The surface that this antibody Fv covered in the models was a mostly helical patch, edged by a few loop residues, on the antitoxin VbhA domain-containing protein from Actinomycetes. Nothing was measured in a lab: the structures were predictions, and each effect was judged from the predicting model's score for the interface.

Target sequence: MAETLDLDKRWPELFAQLDQAQHRAVMQALAASWHEGVQHTREDVENLTDYVRGAIDKDEYRRRAHAAARRGTA

Starting Fv: VH: EVQLVQSGAEVKKPGESLKISCKGSGYTFTLHNIGWVRQMPGKGLEWMGYIYPGNSDTRYSEKFKVQVTISADKSISTAYLQWSSLKASDTAMYYCARTAIFGGFDSGYDVWGQGTLVTVSS VL: DIVMTQTPLSLSVTPGQPASISCRSSQSVKFQILPESLHWYLQKPGQSPQLLIYEASERFSGVPDRFSGSGSGTDFTLKISRVEAEDVGVYYCMQDYQTPYTFGQGTKVEIK

Computed backbone of the complex, before any changes:
């Protein structure tokens, strides 16, 4: 695993609609999870950026995360 | 200065209607949920529901869903809690509260109104 | 519904002594990378509730550093390192993990 998290450079389009505070908040949350060993898919990051920018609410975020987890276990 | 100011105390009789208000100032009203919390005399806090004034989305605790209506008028930065027919059991303090957003995440209620005491007695 | 259970329900403390309040949720209030959806409030006598700790451990602006929060998942603790007279009131934990949002029963803190 790399020493730094660079998901915003890997998928810059997902961060394009975020302001600076939202961008920092997403990267901080991703970094905390990454330090615990979680590997984030593009879908995970898209789901989180959609929530933080207000495009979806917490309930929809959870629904999408559960759907993604079911696909990932196959 | 972020503030939520509620309408004054009410003394009502069973069967009457009531609409109490919560006016926000010092922030962008449409960007934060407004929640309503009941506190019956001598009891704890009970969440009733919230409204997102930006699009009027509402969520209710099932206990209160048919008892009250939550609404907002974003043109005057005001949320409302309303009963069509009050009961004596509605006697309580009612608070409005604003959802905190820290770094883009909802994080509890950071600003509370002063409360509106509603007394319903025959 | 997520049930929030506080212990103790009442606490009588000598000024300057520590206090500790437990809050347990009936299910996890931590979802993936989102912060803990657990917050602590103080309602002083005759006042509205006020936010003390958000996201389990973050001290709200203006809250003295004698207040601290800890825990994760389902088990949370609020600590007051040295209780002062102005700390009296009822302490509530609350989850906003999912609707309906729910509060613990409250812990009344008094000075003896």

Binder residues carry H: for the heavy chain or L: for the light chain, and target residues have no prefix. Numbering is sequential along each chain. Each mutant was made from, and compared with, the best design so far, called the parent sequence. The starting Fv had no reliable placement on the target.

H:D106P, in CDR-H3, had an essentially neutral predicted effect. Neither the aspartate nor the proline version could be docked with confidence, so there were no contacts to compare. The starting Fv remained the parent sequence.

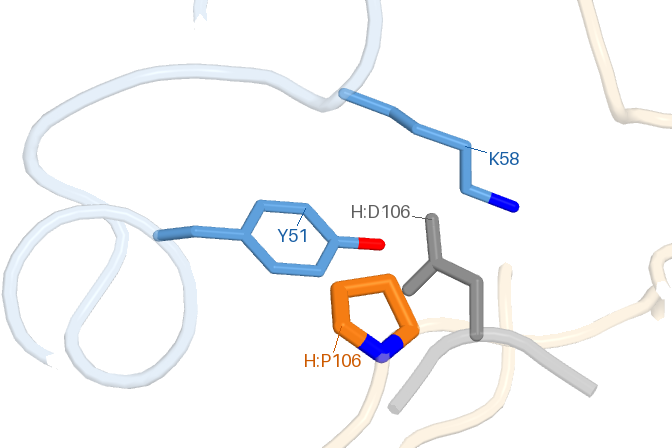
H:D106P is shown with target Y51 and K58, with the old side chain in gray, the new one in orange and target residues in blue. In every panel, a dashed line is a polar contact in that particular model; a bond that most other predictions lack is treated as absent in the text.

L:Y97L, in CDR-L3, was far superior by the score and became the parent sequence. The Fv now took up a defined position, with L:L97 resting against target R62. Leucine can pack along the hydrocarbon part of an arginine side chain, and it may have fitted where the larger tyrosine could not, although the tyrosine's own contacts were unknown.

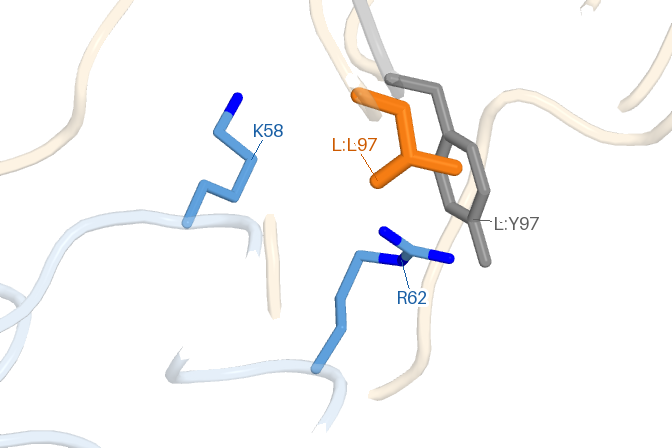
L:Y97L is shown with target K58 and R62.

The predicted effect of H:R59L, in CDR-H2, was strongly negative. The arginine had formed salt bridges with target D57 and D59 and also packed against the latter. Leucine only grazed D59. The likely cost was the removal of a positive partner for this acidic pair, which a nonpolar side chain could not replace.

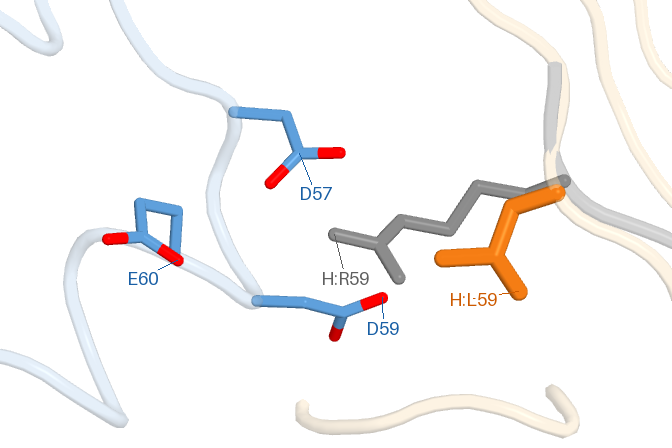
H:R59L appears beside target D57, D59 and E60.

L:F31N, in CDR-L1, gave a mutant far inferior by the score. The phenylalanine had lain against target Y61, R62, A65 and H66, spanning more than a turn of helix. With asparagine, the complex was no longer predicted reliably, suggesting that a small polar amide could not cover so broad a surface.

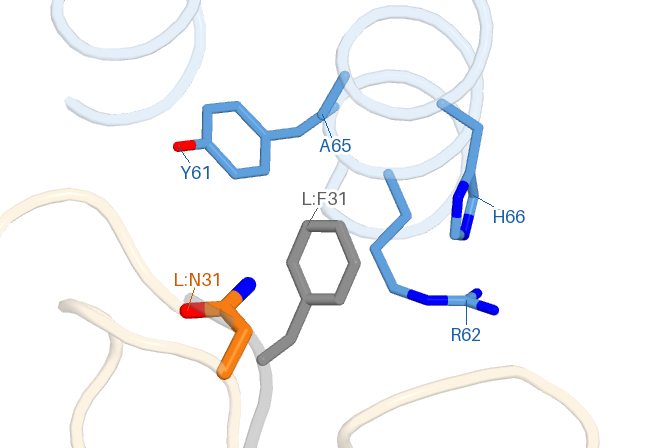
L:F31N is overlaid on the parent's pose, with target Y61, R62, A65 and H66.

H:G103Y, in CDR-H3, had a negative predicted effect. Glycine had only brushed target A25, whereas tyrosine packed against it, so fuller contact did not make a better design. The contacts did not explain the decline, though the bulky ring may have been awkward for the loop to accommodate.

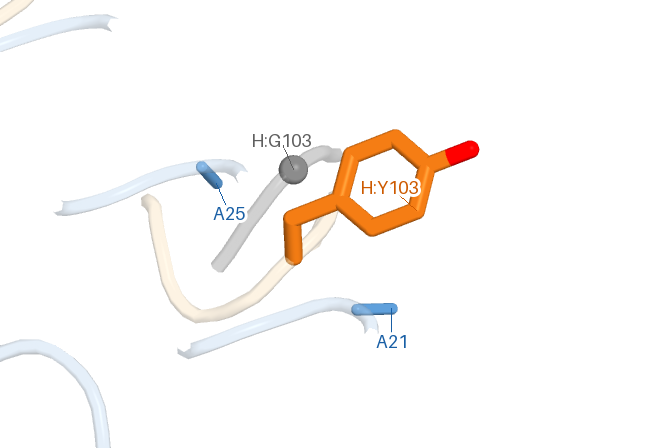
H:G103Y is shown with target A21 and A25.

A mutant combining H:G104W in CDR-H3 with L:L97Q in CDR-L3 was far inferior by the score. In the parent sequence, H:G104 had lightly touched target A25 and V52, and L:L97 had packed against R62. The mutant had no dependable binding mode. Tryptophan may have crowded the interface, or glutamine may have packed less well than leucine, but the two mutations could not be separated.

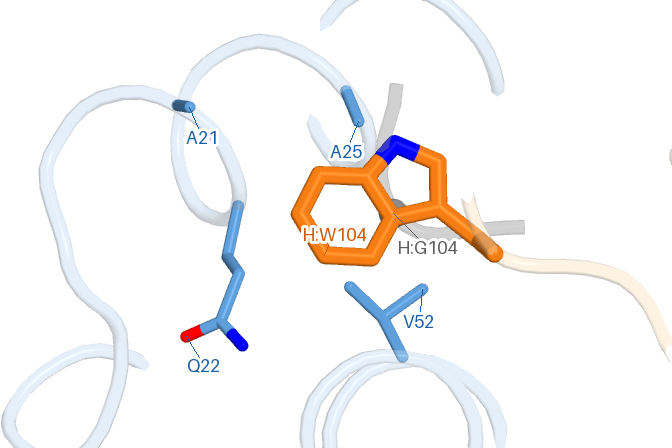
H:G104W is drawn with target A21, Q22, A25 and V52.

H:D106P was tried again, now alongside L:L97, and its predicted effect was positive. Aspartate had packed against target Y51 and made a backbone hydrogen bond to it, while proline kept the packing without the bond. Proline restricts the backbone and may have held CDR-H3 in a useful shape, a benefit that perhaps showed only once the Fv had a defined position. This mutant became the parent sequence.

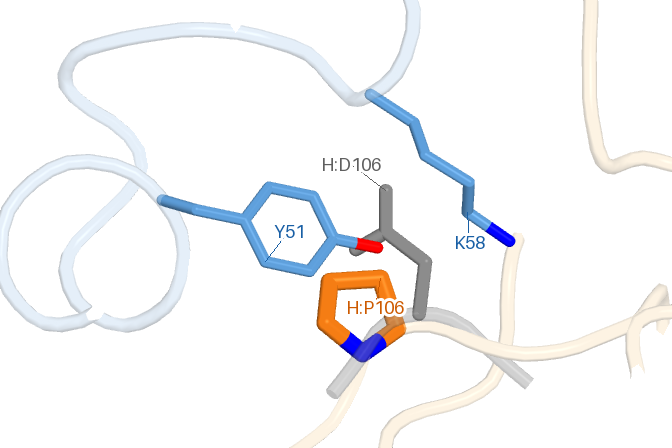
H:D106P appears with target Y51 and K58.

Together, H:F105I in CDR-H3 and L:F31R in CDR-L1 had a strongly negative predicted effect. H:F105 had sat on a nonpolar patch formed by target A29, L48 and V52, and L:F31 had covered Y61, R62, A65 and H66. Without the two rings, the Fv's placement became uncertain. Isoleucine has less reach, and arginine would bring positive charge near target R62, so either mutation could have been responsible.

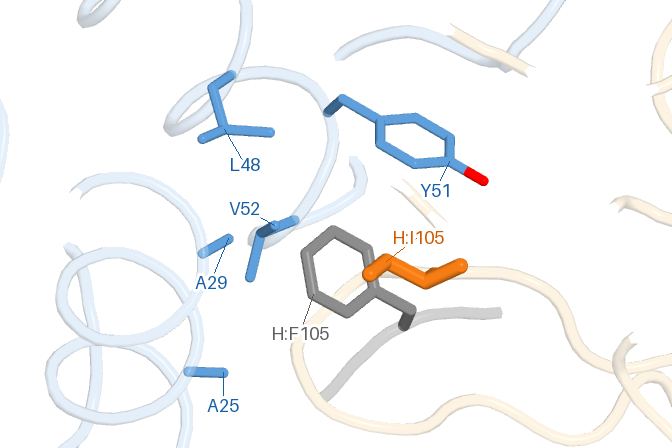
H:F105I is overlaid on the parent's pose, with target A25, A29, L48, Y51 and V52.

Pairing H:Y52N in CDR-H2 with L:F31V in CDR-L1 left the design far inferior by the score. H:Y52 had made only glancing contact with target G54, while L:F31 had packed broadly along the target helix bearing Y61. No trustworthy complex was predicted for the mutant. The earlier L:F31N result made valine a plausible cause, but neither mutation was tested alone.

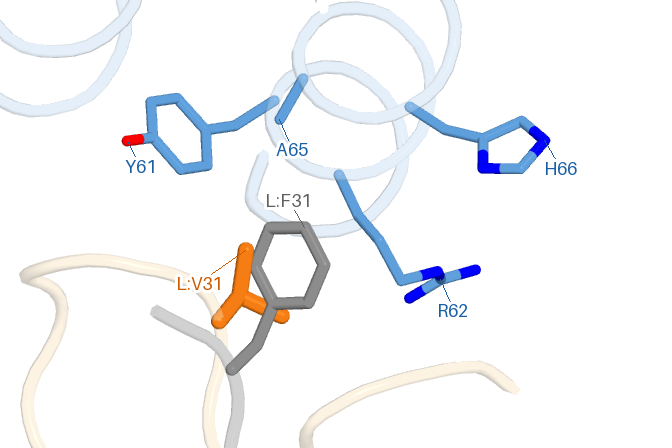
L:F31V is shown with target Y61, R62, A65 and H66.

For H:L31S in CDR-H1 with H:G103N in CDR-H3, the predicted effect was positive, and both entered the parent sequence. Neither leucine nor serine at H:31 made consistent contact with the target, and asparagine at H:103 skimmed A25 just as glycine had. The contacts therefore left the gain unexplained, and it could not be assigned to either mutation.

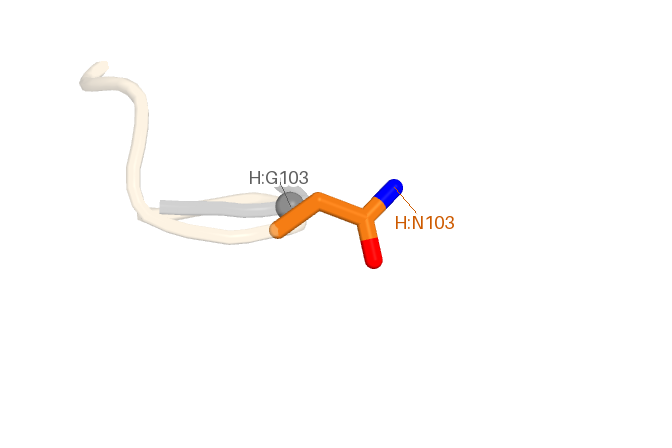
H:G103N is shown with no target residue near enough to draw.

L:I33K, in CDR-L1, proved far inferior by the score. Isoleucine had nestled among target A29, L30, S33 and L48, a largely nonpolar site. The lysine mutant could not be placed with confidence, probably because its charge would have been costly to bury there.

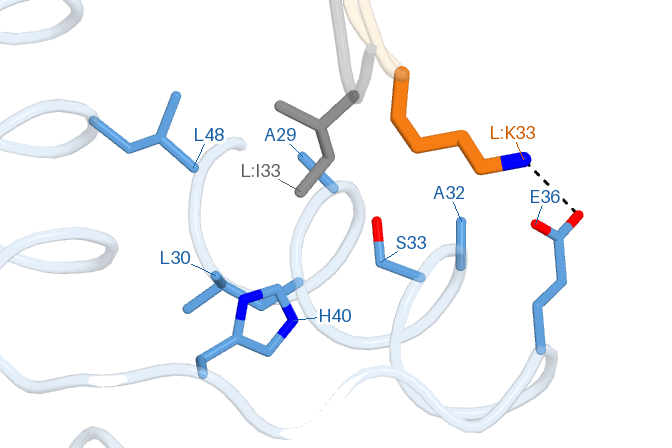
L:I33K appears with target A29, L30, A32, S33, E36, H40 and L48.

With H:Y52R, in CDR-H2, the predicted effect was strongly negative. Tyrosine had just reached target R53 and G54, and arginine formed a hydrogen bond to the G54 backbone. These contacts did not account for so large a drop. Positive charge near target R53 may have been unfavorable, or the ring may have supported the binder's own loops.

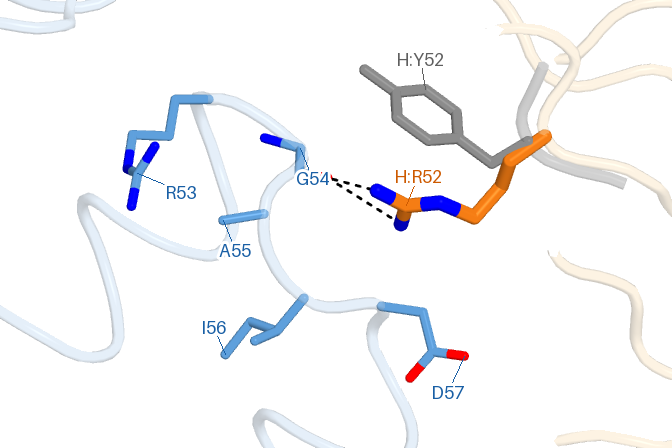
H:Y52R is drawn with target R53, G54, A55, I56 and D57.

H:P106G, in CDR-H3, was far inferior to the parent sequence by the score. Proline had rested against target Y51, whereas the glycine version had no well-defined position on the target. Glycine offers no side chain for packing and frees the backbone, so this result fitted the idea that the loop benefited from both contact and stiffness here.

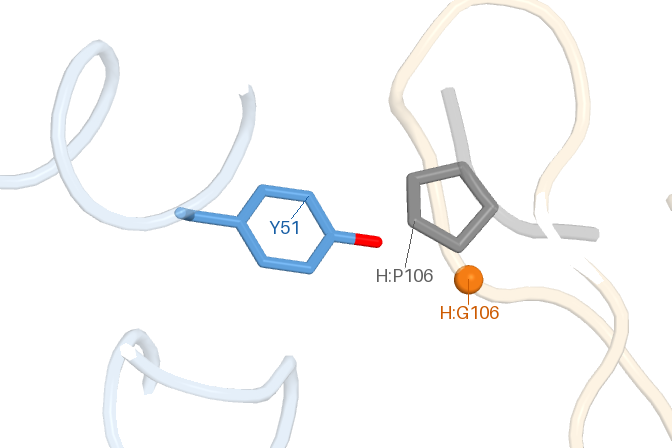
H:P106G is shown beside target Y51.

L:L34D, in CDR-L1, had a large negative predicted effect. Leucine had packed against target Y51, Y61 and K58, and the aspartate mutant gave no reliable complex. Although an acid might have paired with K58, the site seemed to need a nonpolar group against the two rings and the lysine's hydrocarbon stem.

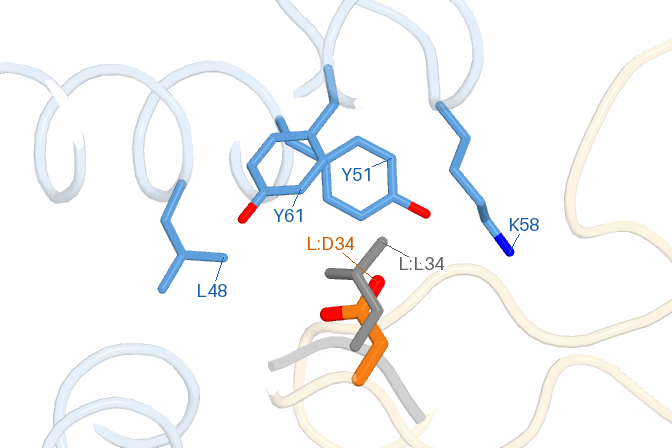
L:L34D is overlaid on the parent's pose, with target L48, Y51, K58 and Y61.

L:L34W, at the same position, was also far inferior by the score. Leucine's fit against target Y51, K58 and Y61 again gave way to an uncertain placement. Tryptophan is largely nonpolar but much bigger, so the two mutants together suggested a site selective for size as well as polarity.

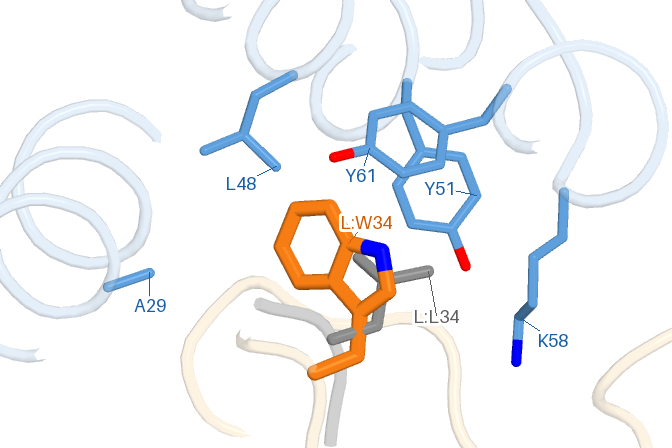
L:L34W is overlaid on the parent's pose, with target A29, L48, Y51, K58 and Y61.

The predicted effect of L:F31L, in CDR-L1, was strongly negative. Leucine still packed against target Y61 and R62 but no longer against A65 and H66. Elsewhere, packing was lost between H:R59 and target D59, L:I33 and target L30, and L:L97 and target R62. A new hydrogen bond from L:Q32 to target Y61 did not compensate. The full aromatic ring appeared to help seat the whole interface.

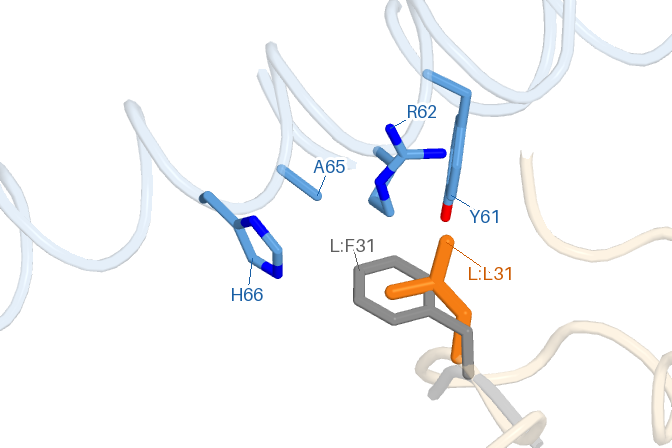
L:F31L appears with target Y61, R62, A65 and H66.

L:D96T, in CDR-L3, came out far inferior by the score. Aspartate had held target K58 through both a salt bridge and a backbone hydrogen bond, and the threonine mutant could not be docked reliably. Since threonine could in principle keep a backbone bond, the missing negative charge was the likelier cause.

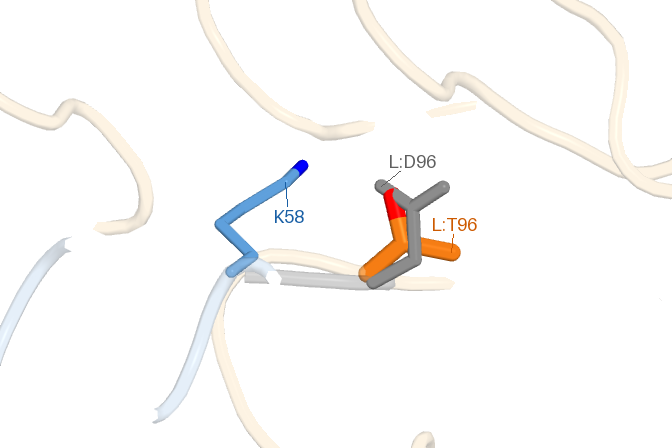
L:D96T is overlaid on the parent's pose, with target K58.

The best design overall carried L:Y97L, H:D106P, H:L31S and H:G103N. It was far superior to the starting Fv by the score, and its interface was predicted with confidence.

Final Fv: VH: EVQLVQSGAEVKKPGESLKISCKGSGYTFTSHNIGWVRQMPGKGLEWMGYIYPGNSDTRYSEKFKVQVTISADKSISTAYLQWSSLKASDTAMYYCARTAIFNGFPSGYDVWGQGTLVTVSS VL: DIVMTQTPLSLSVTPGQPASISCRSSQSVKFQILPESLHWYLQKPGQSPQLLIYEASERFSGVPDRFSGSGSGTDFTLKISRVEAEDVGVYYCMQDLQTPYTFGQGTKVEIK

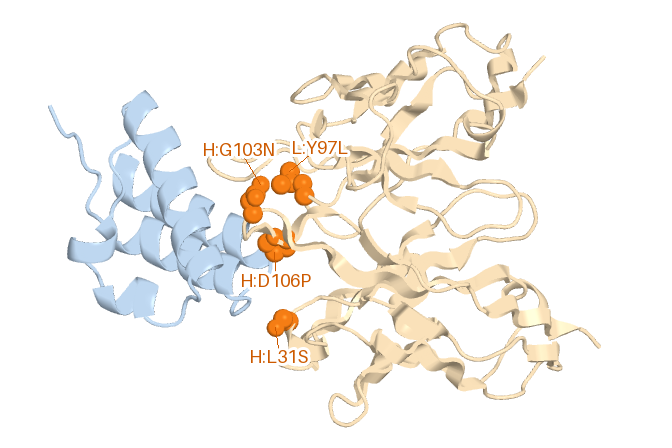
The final complex is shown with the target in pale blue, the binder in pale orange and the side chains that differ from the start as orange spheres.

The predictions favored closely fitted nonpolar side chains on the target's helices. CDR-L1 supplied an aromatic ring at L:31 for Y61, R62, A65 and H66, isoleucine at L:33 for A29, L30, S33 and L48, and a medium-sized leucine at L:34 for Y51, K58 and Y61. Leucine at L:97 suited target R62, and a rigid proline at H:106 suited Y51. H:F105 covered target A25, A29, L48 and V52, though it was never mutated alone.

Around target D57, K58 and D59, the predictions favored complementary charges, with arginine at H:59 facing the two acids and aspartate at L:96 facing the lysine. The final model also contained hydrogen bonds from residues that were never varied: H:Y50 to target D57, L:S37 to K58, L:T99 to D59 and L:Q98 to R62.

The predictions argued against charged replacements at L:33 and L:34, smaller side chains at L:31, large rings at L:34 and H:103, glycine at H:106, arginine at H:52, and loss of the charge at H:59 or L:96. An added contact or hydrogen bond was not enough by itself to make a design better.